# Antibody mutations at a strand-and-loop surface of the ATP synthase epsilon chain

The binder, an antibody Fv, covers a patch of β-strands and neighbouring loops on the bacterial ATP synthase epsilon chain. This surface mixes nonpolar side chains with charged and polar ones. All structures and binding effects described here are computed, and none has been measured.

Target sequence: MALNVELVSPTQQVWSGQAVMVSARTTDGDLGILPGHTPLFGVLVDGAVSIKGVDGTTKEFNVQGGFLSVSNNRVSILTESVN

Starting design: VH: EVQLVESGGGLVQPGGSLRLSCAASGFTFSYIIIHWVRQAPGKGLEWVAATPTFLGVPTYADSVKGRFTISADTSKNTAYLQMNSLRAEDTAVYYCAREDLRLGFYIDYWGQGTLVTVSS VL: DIQMTQSPSSLSASVGDRVTITCRASQSVSRFLAWYQQKPGKAPKLLIYSASSLQSGVPSRFSGSRSGTDFTLTISSLQPEDFATYYCQQDSDLPTFGQGTKVEIK

Backbone model:
Amino acid sequence: MALNVELVSPTQQVWSGQAVMVSARTTDGDLGILPGHTPLFGVLVDGAVSIKGVDGTTKEFNVQGGFLSVSNNRVSILTESVN
Amino acid sequence: EVQLVESGGGLVQPGGSLRLSCAASGFTFSYIIIHWVRQAPGKGLEWVAATPTFLGVPTYADSVKGRFTISADTSKNTAYLQMNSLRAEDTAVYYCAREDLRLGFYIDYWGQGTLVTVSS
Amino acid sequence: DIQMTQSPSSLSASVGDRVTITCRASQSVSRFLAWYQQKPGKAPKLLIYSASSLQSGVPSRFSGSRSGTDFTLTISSLQPEDFATYYCQQDSDLPTFGQGTKVEIK
């Protein structure tokens, strides 16, 4: 089962789609989210969010803070801004 | 030790079919993308196809779409490349290679390759 | 498709020389570029991933760098075992390779 990913800022949805992996940096360290990941809530630090889509593409977004939520293969990334 | 061993190469006539196998050892097919990359004699590397070993969508180079089908069998730790309607320009050494999503987004290991020759 | 233009196509250098090989992507690939070494009759071997990260077991004389869509592989002091062909490969879209650079040791 793929991840359902949504990356949003206060002004827009930056990315939405299905992925096989998401990586991000949190206050507790770097982490990678694969399908089947247990529920998680994290506080983002400034850094890269990388998304490997089900279509084989890899995208990278430099986010400034925010939150990461994982539940039932849904990954929600709420960031204050994206460079 | 991580190993990828290709097999199934050989001589085939134009229009023929061949199935390549890529047997993995030293790791399991958990969160792996398997790639096939080919190299024609004396030429550079050309990406052919990839598939996640778990859930996802196979992808193909334009030069092989509709003719080649990539698949993986996690119970056997083996990936396959079914090649149909072969042409002379498909002559190459075919490598399988792994991308381990737990490590990052790059190919880190290659097999030794298997030679496919398409000739009358 | 993203085209990778690699240069030079070949070069000759002496042991101890600093060698540089460049790749240019036809559009942004972010940091998703790898460098491979291939010796005659052998499979490619990963040297650098994510533009500049050194793969485990690869000598520190190898390094990679990025400036926009331009990528450089550097060998700081060429050794006899570095005779090989080197390829860049982007992984931002469906993978594509540069055409390769053959390095000959005099």
């Amino acid at each position: 089962m793929a991840l359902n990913v949504e990356l949003v800022s206060p002004t827009q949805q930056v990315w939405s789609g299905q992925a096989v992996m998401v990586s991000a940096r949190t206050t507790d360290g770097d982490l990678g989210i694969l399908p089947g990941h247990t529920p998680l809530f994290g506080v983002l630090v400034d850094g890269a969010v990388s998304i490997k889509g089900v279509d084989g593409t890899t995208k990278e977004f430099n986010v400034q803070g925010g939150f990461l939520s994982v539940s039932n293969n849904r990954v929600s990334i709420l960031t204050e801004s994206v460079n | 030790e991580v190993q990828l061993v290709e097999s199934g190469g050989g001589l085939v006539q134009p229009g023929g079919s061949l199935r390549l196998s890529c047997a993995a050892s030293g790791f399991t097919f958990s969160y792996i993308i398997i790639h096939w990359v080919r190299q024609a004699p004396g030429k550079g590397l050309e990406w052919v196809a990839a598939t996640p070993t778990f859930l996802g969508v196979p992808t193909y180079a334009d030069s092989v779409k509709g003719r080649f089908t990539i698949s993986a069998d996690t119970s056997k730790n083996t990936a396959y490349l079914q090649m149909n309607s072969l042409r002379a320009e498909d002559t190459a050494v075919y490598y399988c290679a792994r991308e381990d999503l737990r490590l990052g987004f790059y190919i880190d290991y290659w097999g030794q390759g298997t030679l496919v020759t398409v000739s009358s | 498709d993203i085209q990778m233009t690699q240069s030079p196509s070949s070069l000759s250098a002496s042991v101890g020389d600093r060698v540089t090989i460049t790749c240019r992507a036809s559009q942004s690939v972010s940091r998703f570029l790898a460098w491979y070494q291939q010796k005659p009759g052998k499979a490619p071997k990963l040297l650098i991933y994510s533009a500049s990260s050194l793969q485990s077991g690869v000598p520190s004389r190898f390094s990679g760098s990025r400036s926009g869509t331009d990528f450089t592989l550097t060998i700081s002091s060429l050794q006899p075992e570095d005779f090989a062909t080197y390829y860049c490969q982007q992984d931002s879209d469906l993978p594509t390779f540069g055409q390769g650079t053959k390095v000959e040791i005099k």

Numbering is sequential along each chain, rather than following an antibody scheme. Binder residues are labelled heavy or light, and all others belong to the target. Each mutant is built on and compared with the template, the best design up to that point.

## Heavy L55 to I and light R31 to Y

The first mutant combines heavy L to I at position 55 with light R to Y at position 31, and the modelled interaction gets far weaker. In the template, heavy L55 in CDR-H2 rests against M1 and A2, while light R31 in CDR-L1 hydrogen-bonds to S50 and forms a salt bridge with E60. The mutant has no reliable pose. Tyrosine cannot supply that salt bridge, which is a plausible cause, but the two mutations cannot be judged separately.

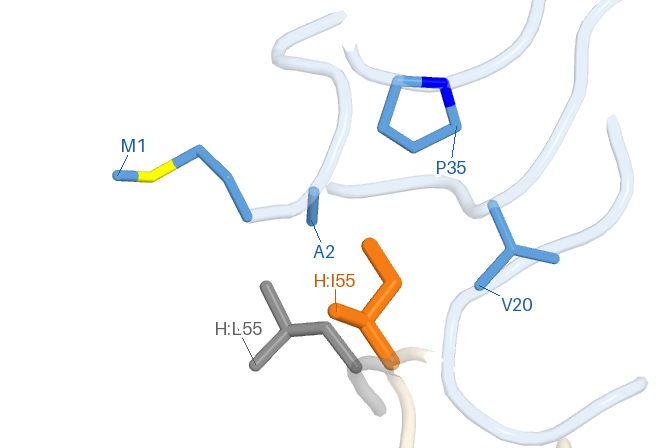
Heavy L to I at position 55 is shown near M1, A2, V20 and P35, with the old side chain gray, the new one orange and target residues blue. Throughout, dashed lines are the polar contacts of just the one model drawn; the description keeps to bonds found in a majority of the models.

## Heavy Y31 to F and heavy F54 to E

With heavy Y to F at position 31 and heavy F to E at position 54, the modelled interaction gets stronger. Heavy F31 in CDR-H1 keeps the packing on L34 and P35 but lacks the tyrosine's hydrogen bond to the P35 backbone. Heavy E54 gives up the phenylalanine's contact with V20 and finds no steady partner, while heavy L55 shifts from A2 to P35. These contacts do not explain the gain or assign it to either mutation. Both are carried into the new template.

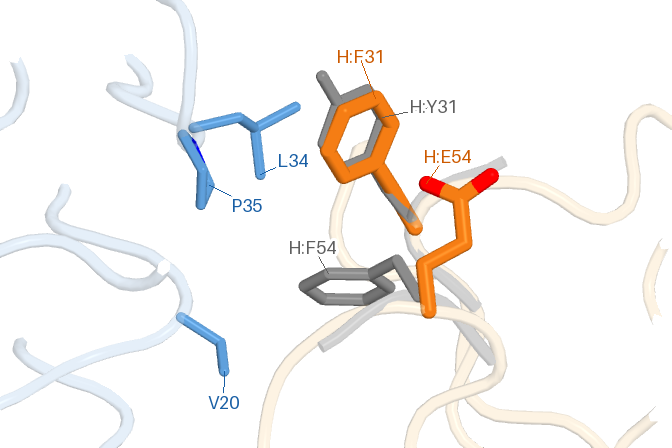
Heavy Y to F at position 31 and heavy F to E at position 54 are shown with V20, L34 and P35.

## Heavy V57 to T and light S30 to N

Pairing heavy V to T at position 57 with light S to N at position 30 makes the modelled interaction weaker. Either residue at heavy 57 only grazes V54. Light S30 hydrogen-bonds to E60, whereas the asparagine hardly reaches it. The lost bond or the added polarity beside V54 could be responsible, and neither mutation is kept.

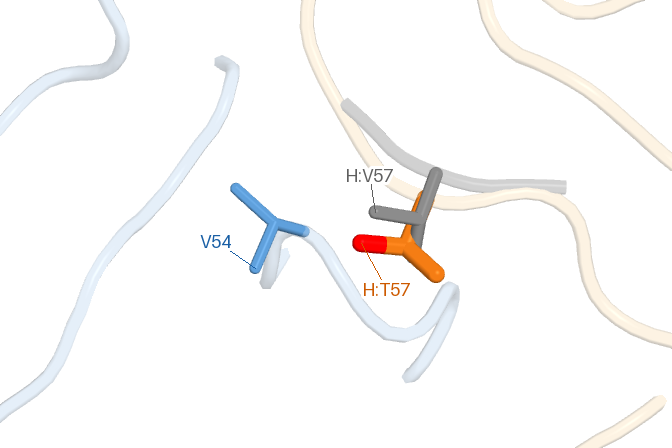
Heavy V to T at position 57 is shown beside V54.

## Light D93 to R

The modelled interaction gets weaker with light D to R at position 93. Both side chains sit at the edge of the interface in CDR-L3, just brushing G56 and T57. Elsewhere, light R31 loses its hydrogen bond to S50 and its packing on E60. A positive charge may be less suitable near a strand bearing K59, although no direct contact shows this.

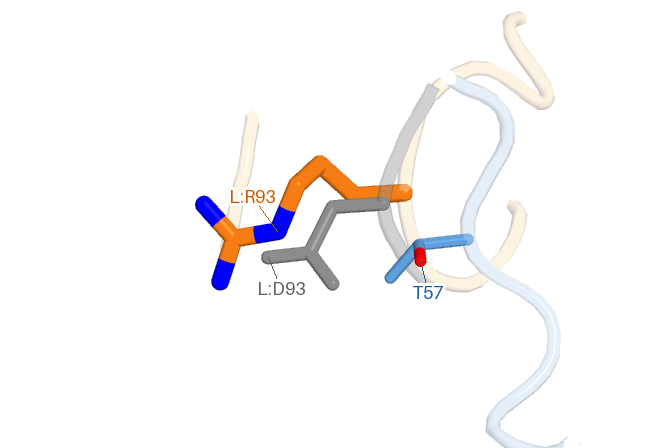
Light D to R at position 93 is shown beside T57.

## Heavy G56 to E and light S92 to N

Heavy G to E at position 56, together with light S to N at position 92, leaves the modelled interaction about the same. The glycine's faint contact with V20 and V54 disappears. Light N92 keeps the backbone-to-backbone hydrogen bond with T58 but loses the serine's additional bond to that backbone.

Heavy I33 gains packing on K52, heavy P52 meets V20, and heavy L55 returns from P35 to A2, while light R31 loses its S50 bond and E60 packing. The gains and losses may offset each other, and the template stays.

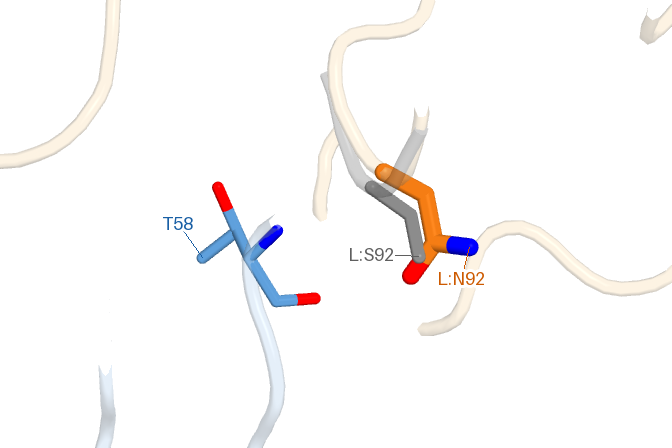
Light S to N at position 92 is shown beside T58.

## Light S30 to W

Light S to W at position 30 makes the modelled interaction much weaker. The small serine hydrogen-bonds to E60, but with tryptophan no dependable pose emerges. The bulky ring probably fits poorly at this polar edge, where asparagine was also part of an unfavourable pair.

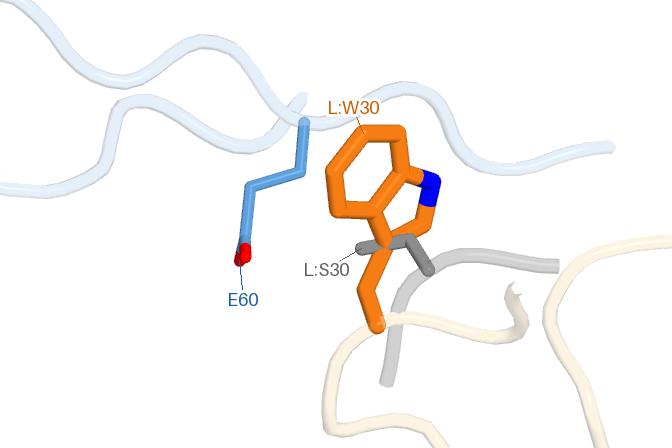
Light S to W at position 30 is shown beside E60.

## Heavy L55 to V

After heavy L to V at position 55, the modelled interaction gets stronger. Leucine packs on M1 and P35, and valine keeps both while adding A2 and V20. The shorter side chain may let the loop settle closer to this nonpolar patch. Valine is β-branched like isoleucine, so branching alone is unlikely to explain the first mutant's outcome. This mutant becomes the template.

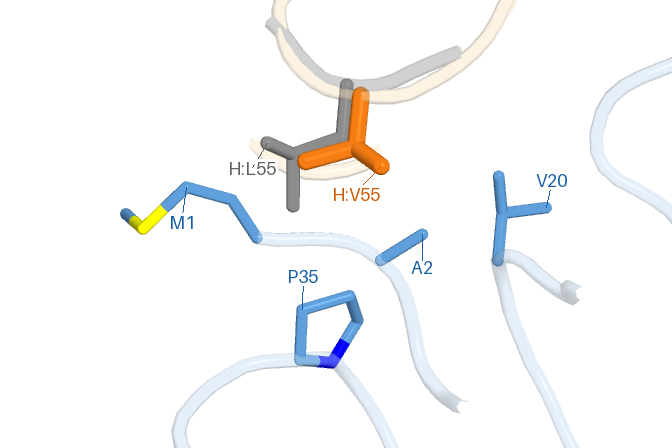
Heavy L to V at position 55 is shown with M1, A2, V20 and P35.

## Heavy F31 to W

Heavy F to W at position 31 produces essentially no change in the modelled interaction. Both rings lie against L34 and P35. This loop appears to accept different aromatic side chains without rewarding extra size, and the template keeps phenylalanine.

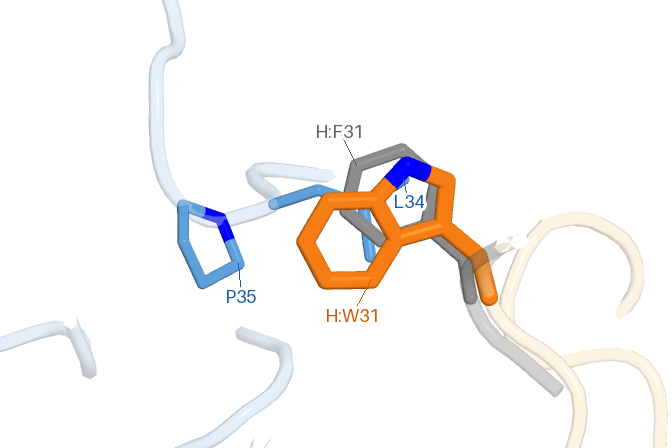
Heavy F to W at position 31 is shown with L34 and P35.

## Light F32 to D

With light F to D at position 32, the modelled interaction gets far weaker. The CDR-L1 phenylalanine lies along T58, K59 and E60, whereas aspartate reaches only T58. Light D91 also loses its backbone hydrogen bond to T58, although heavy T59 gains contact with D55. Losing the ring's broad surface is a likely cause, perhaps compounded by a negative charge near E60.

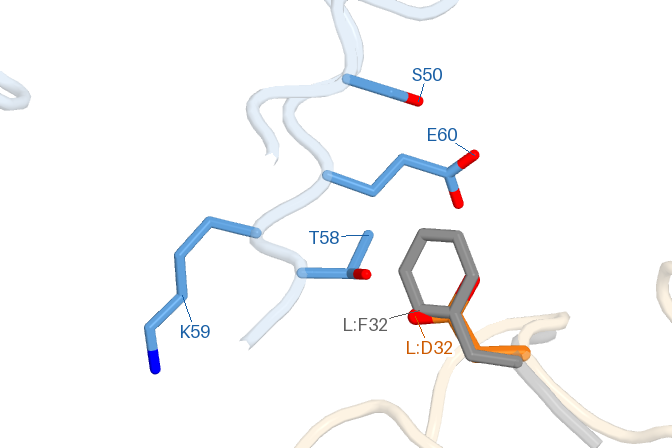
Light F to D at position 32 is shown with S50, T58, K59 and E60.

## Heavy F105 to K

The modelled interaction gets weaker when heavy F changes to K at position 105. This CDR-H3 ring packs among M21, S50, K52 and T58, but lysine holds no lasting target contact. The backbone bond from light D91 to T58 is lost too. A flexible, positive side chain seems a poor substitute for a nonpolar ring beside K52.

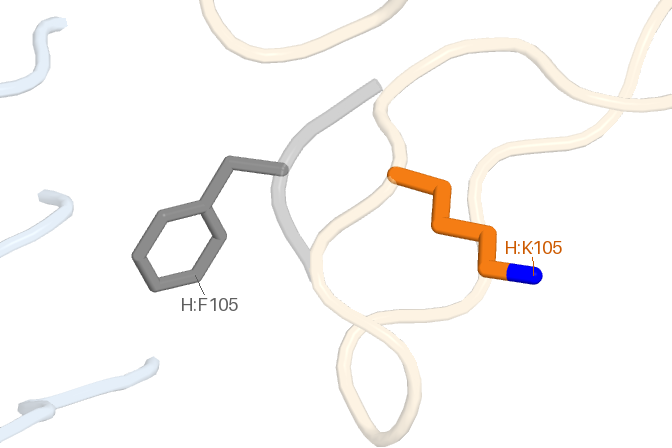
Heavy F to K at position 105 is shown with the old binder laid onto the new pose and no target residue drawn.

## Heavy L101 to H and light S92 to A

Combining heavy L to H at position 101 with light S to A at position 92 makes the modelled interaction much weaker. In the template, heavy L101 in CDR-H3 packs on V20 and K52, and light S92 bonds to T58 backbone to backbone. The mutant yields no trustworthy pose, so its contacts cannot be read, and this pair alone does not show which mutation matters.

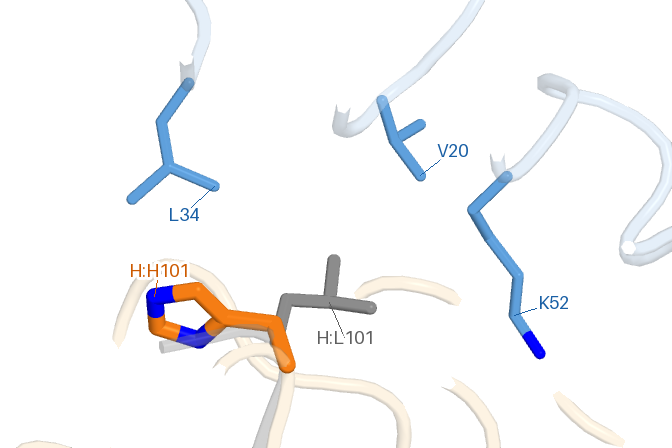
Heavy L to H at position 101 is shown with V20, L34 and K52, with the mutant laid onto the template's pose.

## Heavy E99 to I

Heavy E to I at position 99 leaves the modelled interaction far weaker. The glutamate in CDR-H3 forms a salt bridge with K52, and without it the binder cannot be placed with confidence. Isoleucine offers the lysine no countercharge, which suggests that this pairing helps anchor the interface.

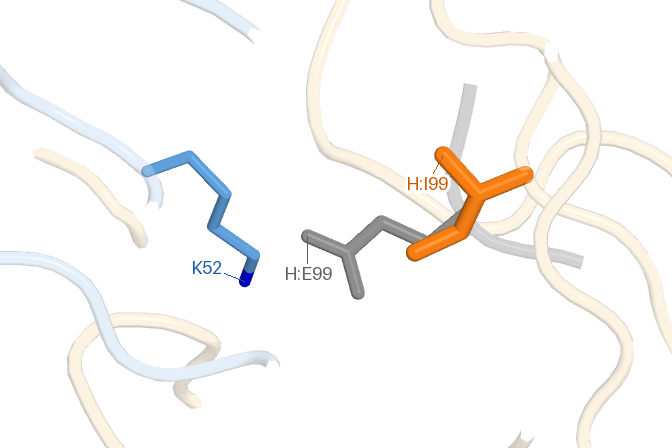
Heavy E to I at position 99 is shown beside K52.

## Light S92 to A

On its own, light S to A at position 92 leaves the modelled interaction roughly unchanged. The backbone bond with T58 persists, as it does with asparagine, and heavy T59 gains contact with D55. The serine hydroxyl therefore seems dispensable, though the template retains it. This points to heavy H101 as the main liability in the earlier pair, perhaps because a polar ring suits the surface at V20 less well than leucine.

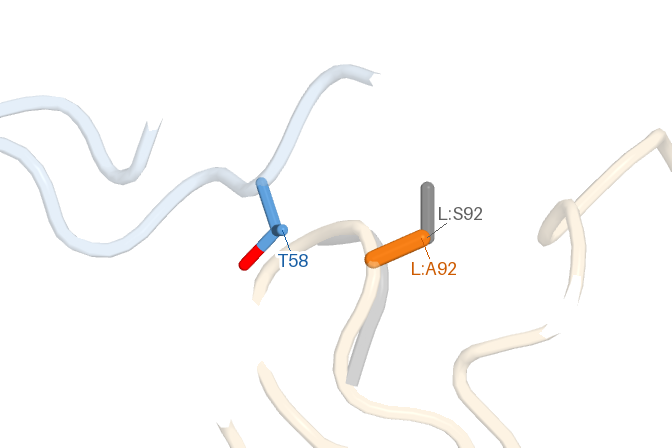
Light S to A at position 92 is shown beside T58.

## Heavy P58 to S

With heavy P to S at position 58, the modelled interaction gets much stronger. Neither residue makes steady contact with the target, but their CDR-H2 neighbours rearrange. Heavy P52 now packs on V20, heavy V57 on V54 and heavy T59 on D55. Heavy V55 leaves M1, heavy V57 loses its backbone bond with V54, and light S30 loses its bond to E60. Removing proline's backbone constraint may let the loop seat itself better. The mutation joins the template.

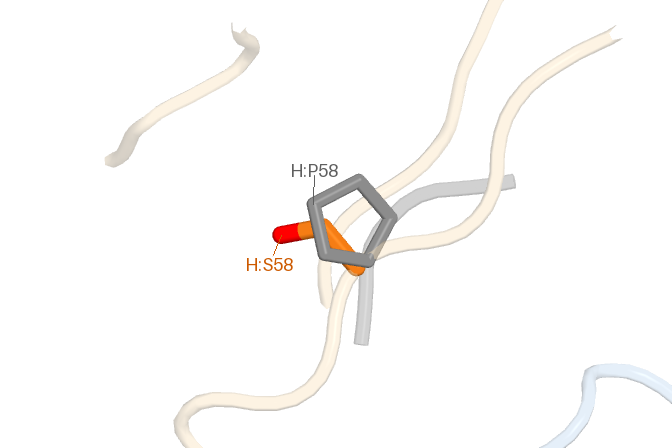
Heavy P to S at position 58 is shown with no target residue close enough to draw.

## Light F32 to L

Light F to L at position 32 makes the modelled interaction far weaker. Phenylalanine packs on T58 and E60 in this template, while leucine, like aspartate, touches only T58. The heavy chain also shifts: P52 and V57 lose their packing, V55 regains M1, V57 recovers its backbone bond, and L101 moves from M21 to K52. Since leucine is uncharged, the shared problem is probably loss of the flat ring's reach. The template stays.

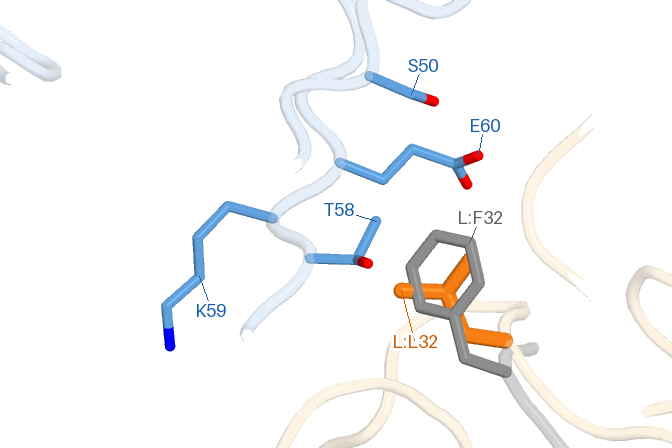
Light F to L at position 32 is shown with S50, T58, K59 and E60.

## The final design

The best design carries four heavy-chain mutations: Y to F at position 31, F to E at position 54, L to V at position 55 and P to S at position 58. Its modelled interaction is far stronger than the starting design's, and its interface is predicted with confidence. In this model, heavy E54 forms a backbone-to-backbone hydrogen bond with M1.

Final design: VH: EVQLVESGGGLVQPGGSLRLSCAASGFTFSFIIIHWVRQAPGKGLEWVAATPTEVGVSTYADSVKGRFTISADTSKNTAYLQMNSLRAEDTAVYYCAREDLRLGFYIDYWGQGTLVTVSS VL: DIQMTQSPSSLSASVGDRVTITCRASQSVSRFLAWYQQKPGKAPKLLIYSASSLQSGVPSRFSGSRSGTDFTLTISSLQPEDFATYYCQQDSDLPTFGQGTKVEIK

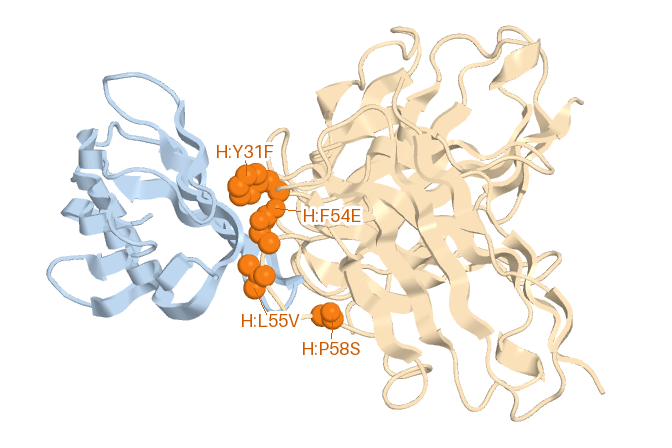
The whole final complex is shown with the target pale blue, the binder pale orange and side chains that differ from the start as orange spheres.

## What this target wants from a binder

The predictions favour an acidic side chain at heavy 99 to pair with K52, surrounded by nonpolar packing from phenylalanine at heavy 105 and probably leucine at heavy 101. Along the strand from T58 to E60, they favour phenylalanine at light 32 and a small residue at light 30. Arginine at light 31 complements E60, though it is never mutated alone. Light 92 binds through its backbone and accepts alanine.

On the other side of the interface, the models favour an aromatic ring at heavy 31 against L34 and P35, and a compact valine at heavy 55 against A2 and V20. Serine is preferred to proline at heavy 58, so residues that shape a loop deserve attention even when they make no contact.

The predictions argue against removing the charge at heavy 99, replacing the ring at light 32 with aspartate or leucine, putting tryptophan at light 30, and adding positive charge at heavy 105 or light 93.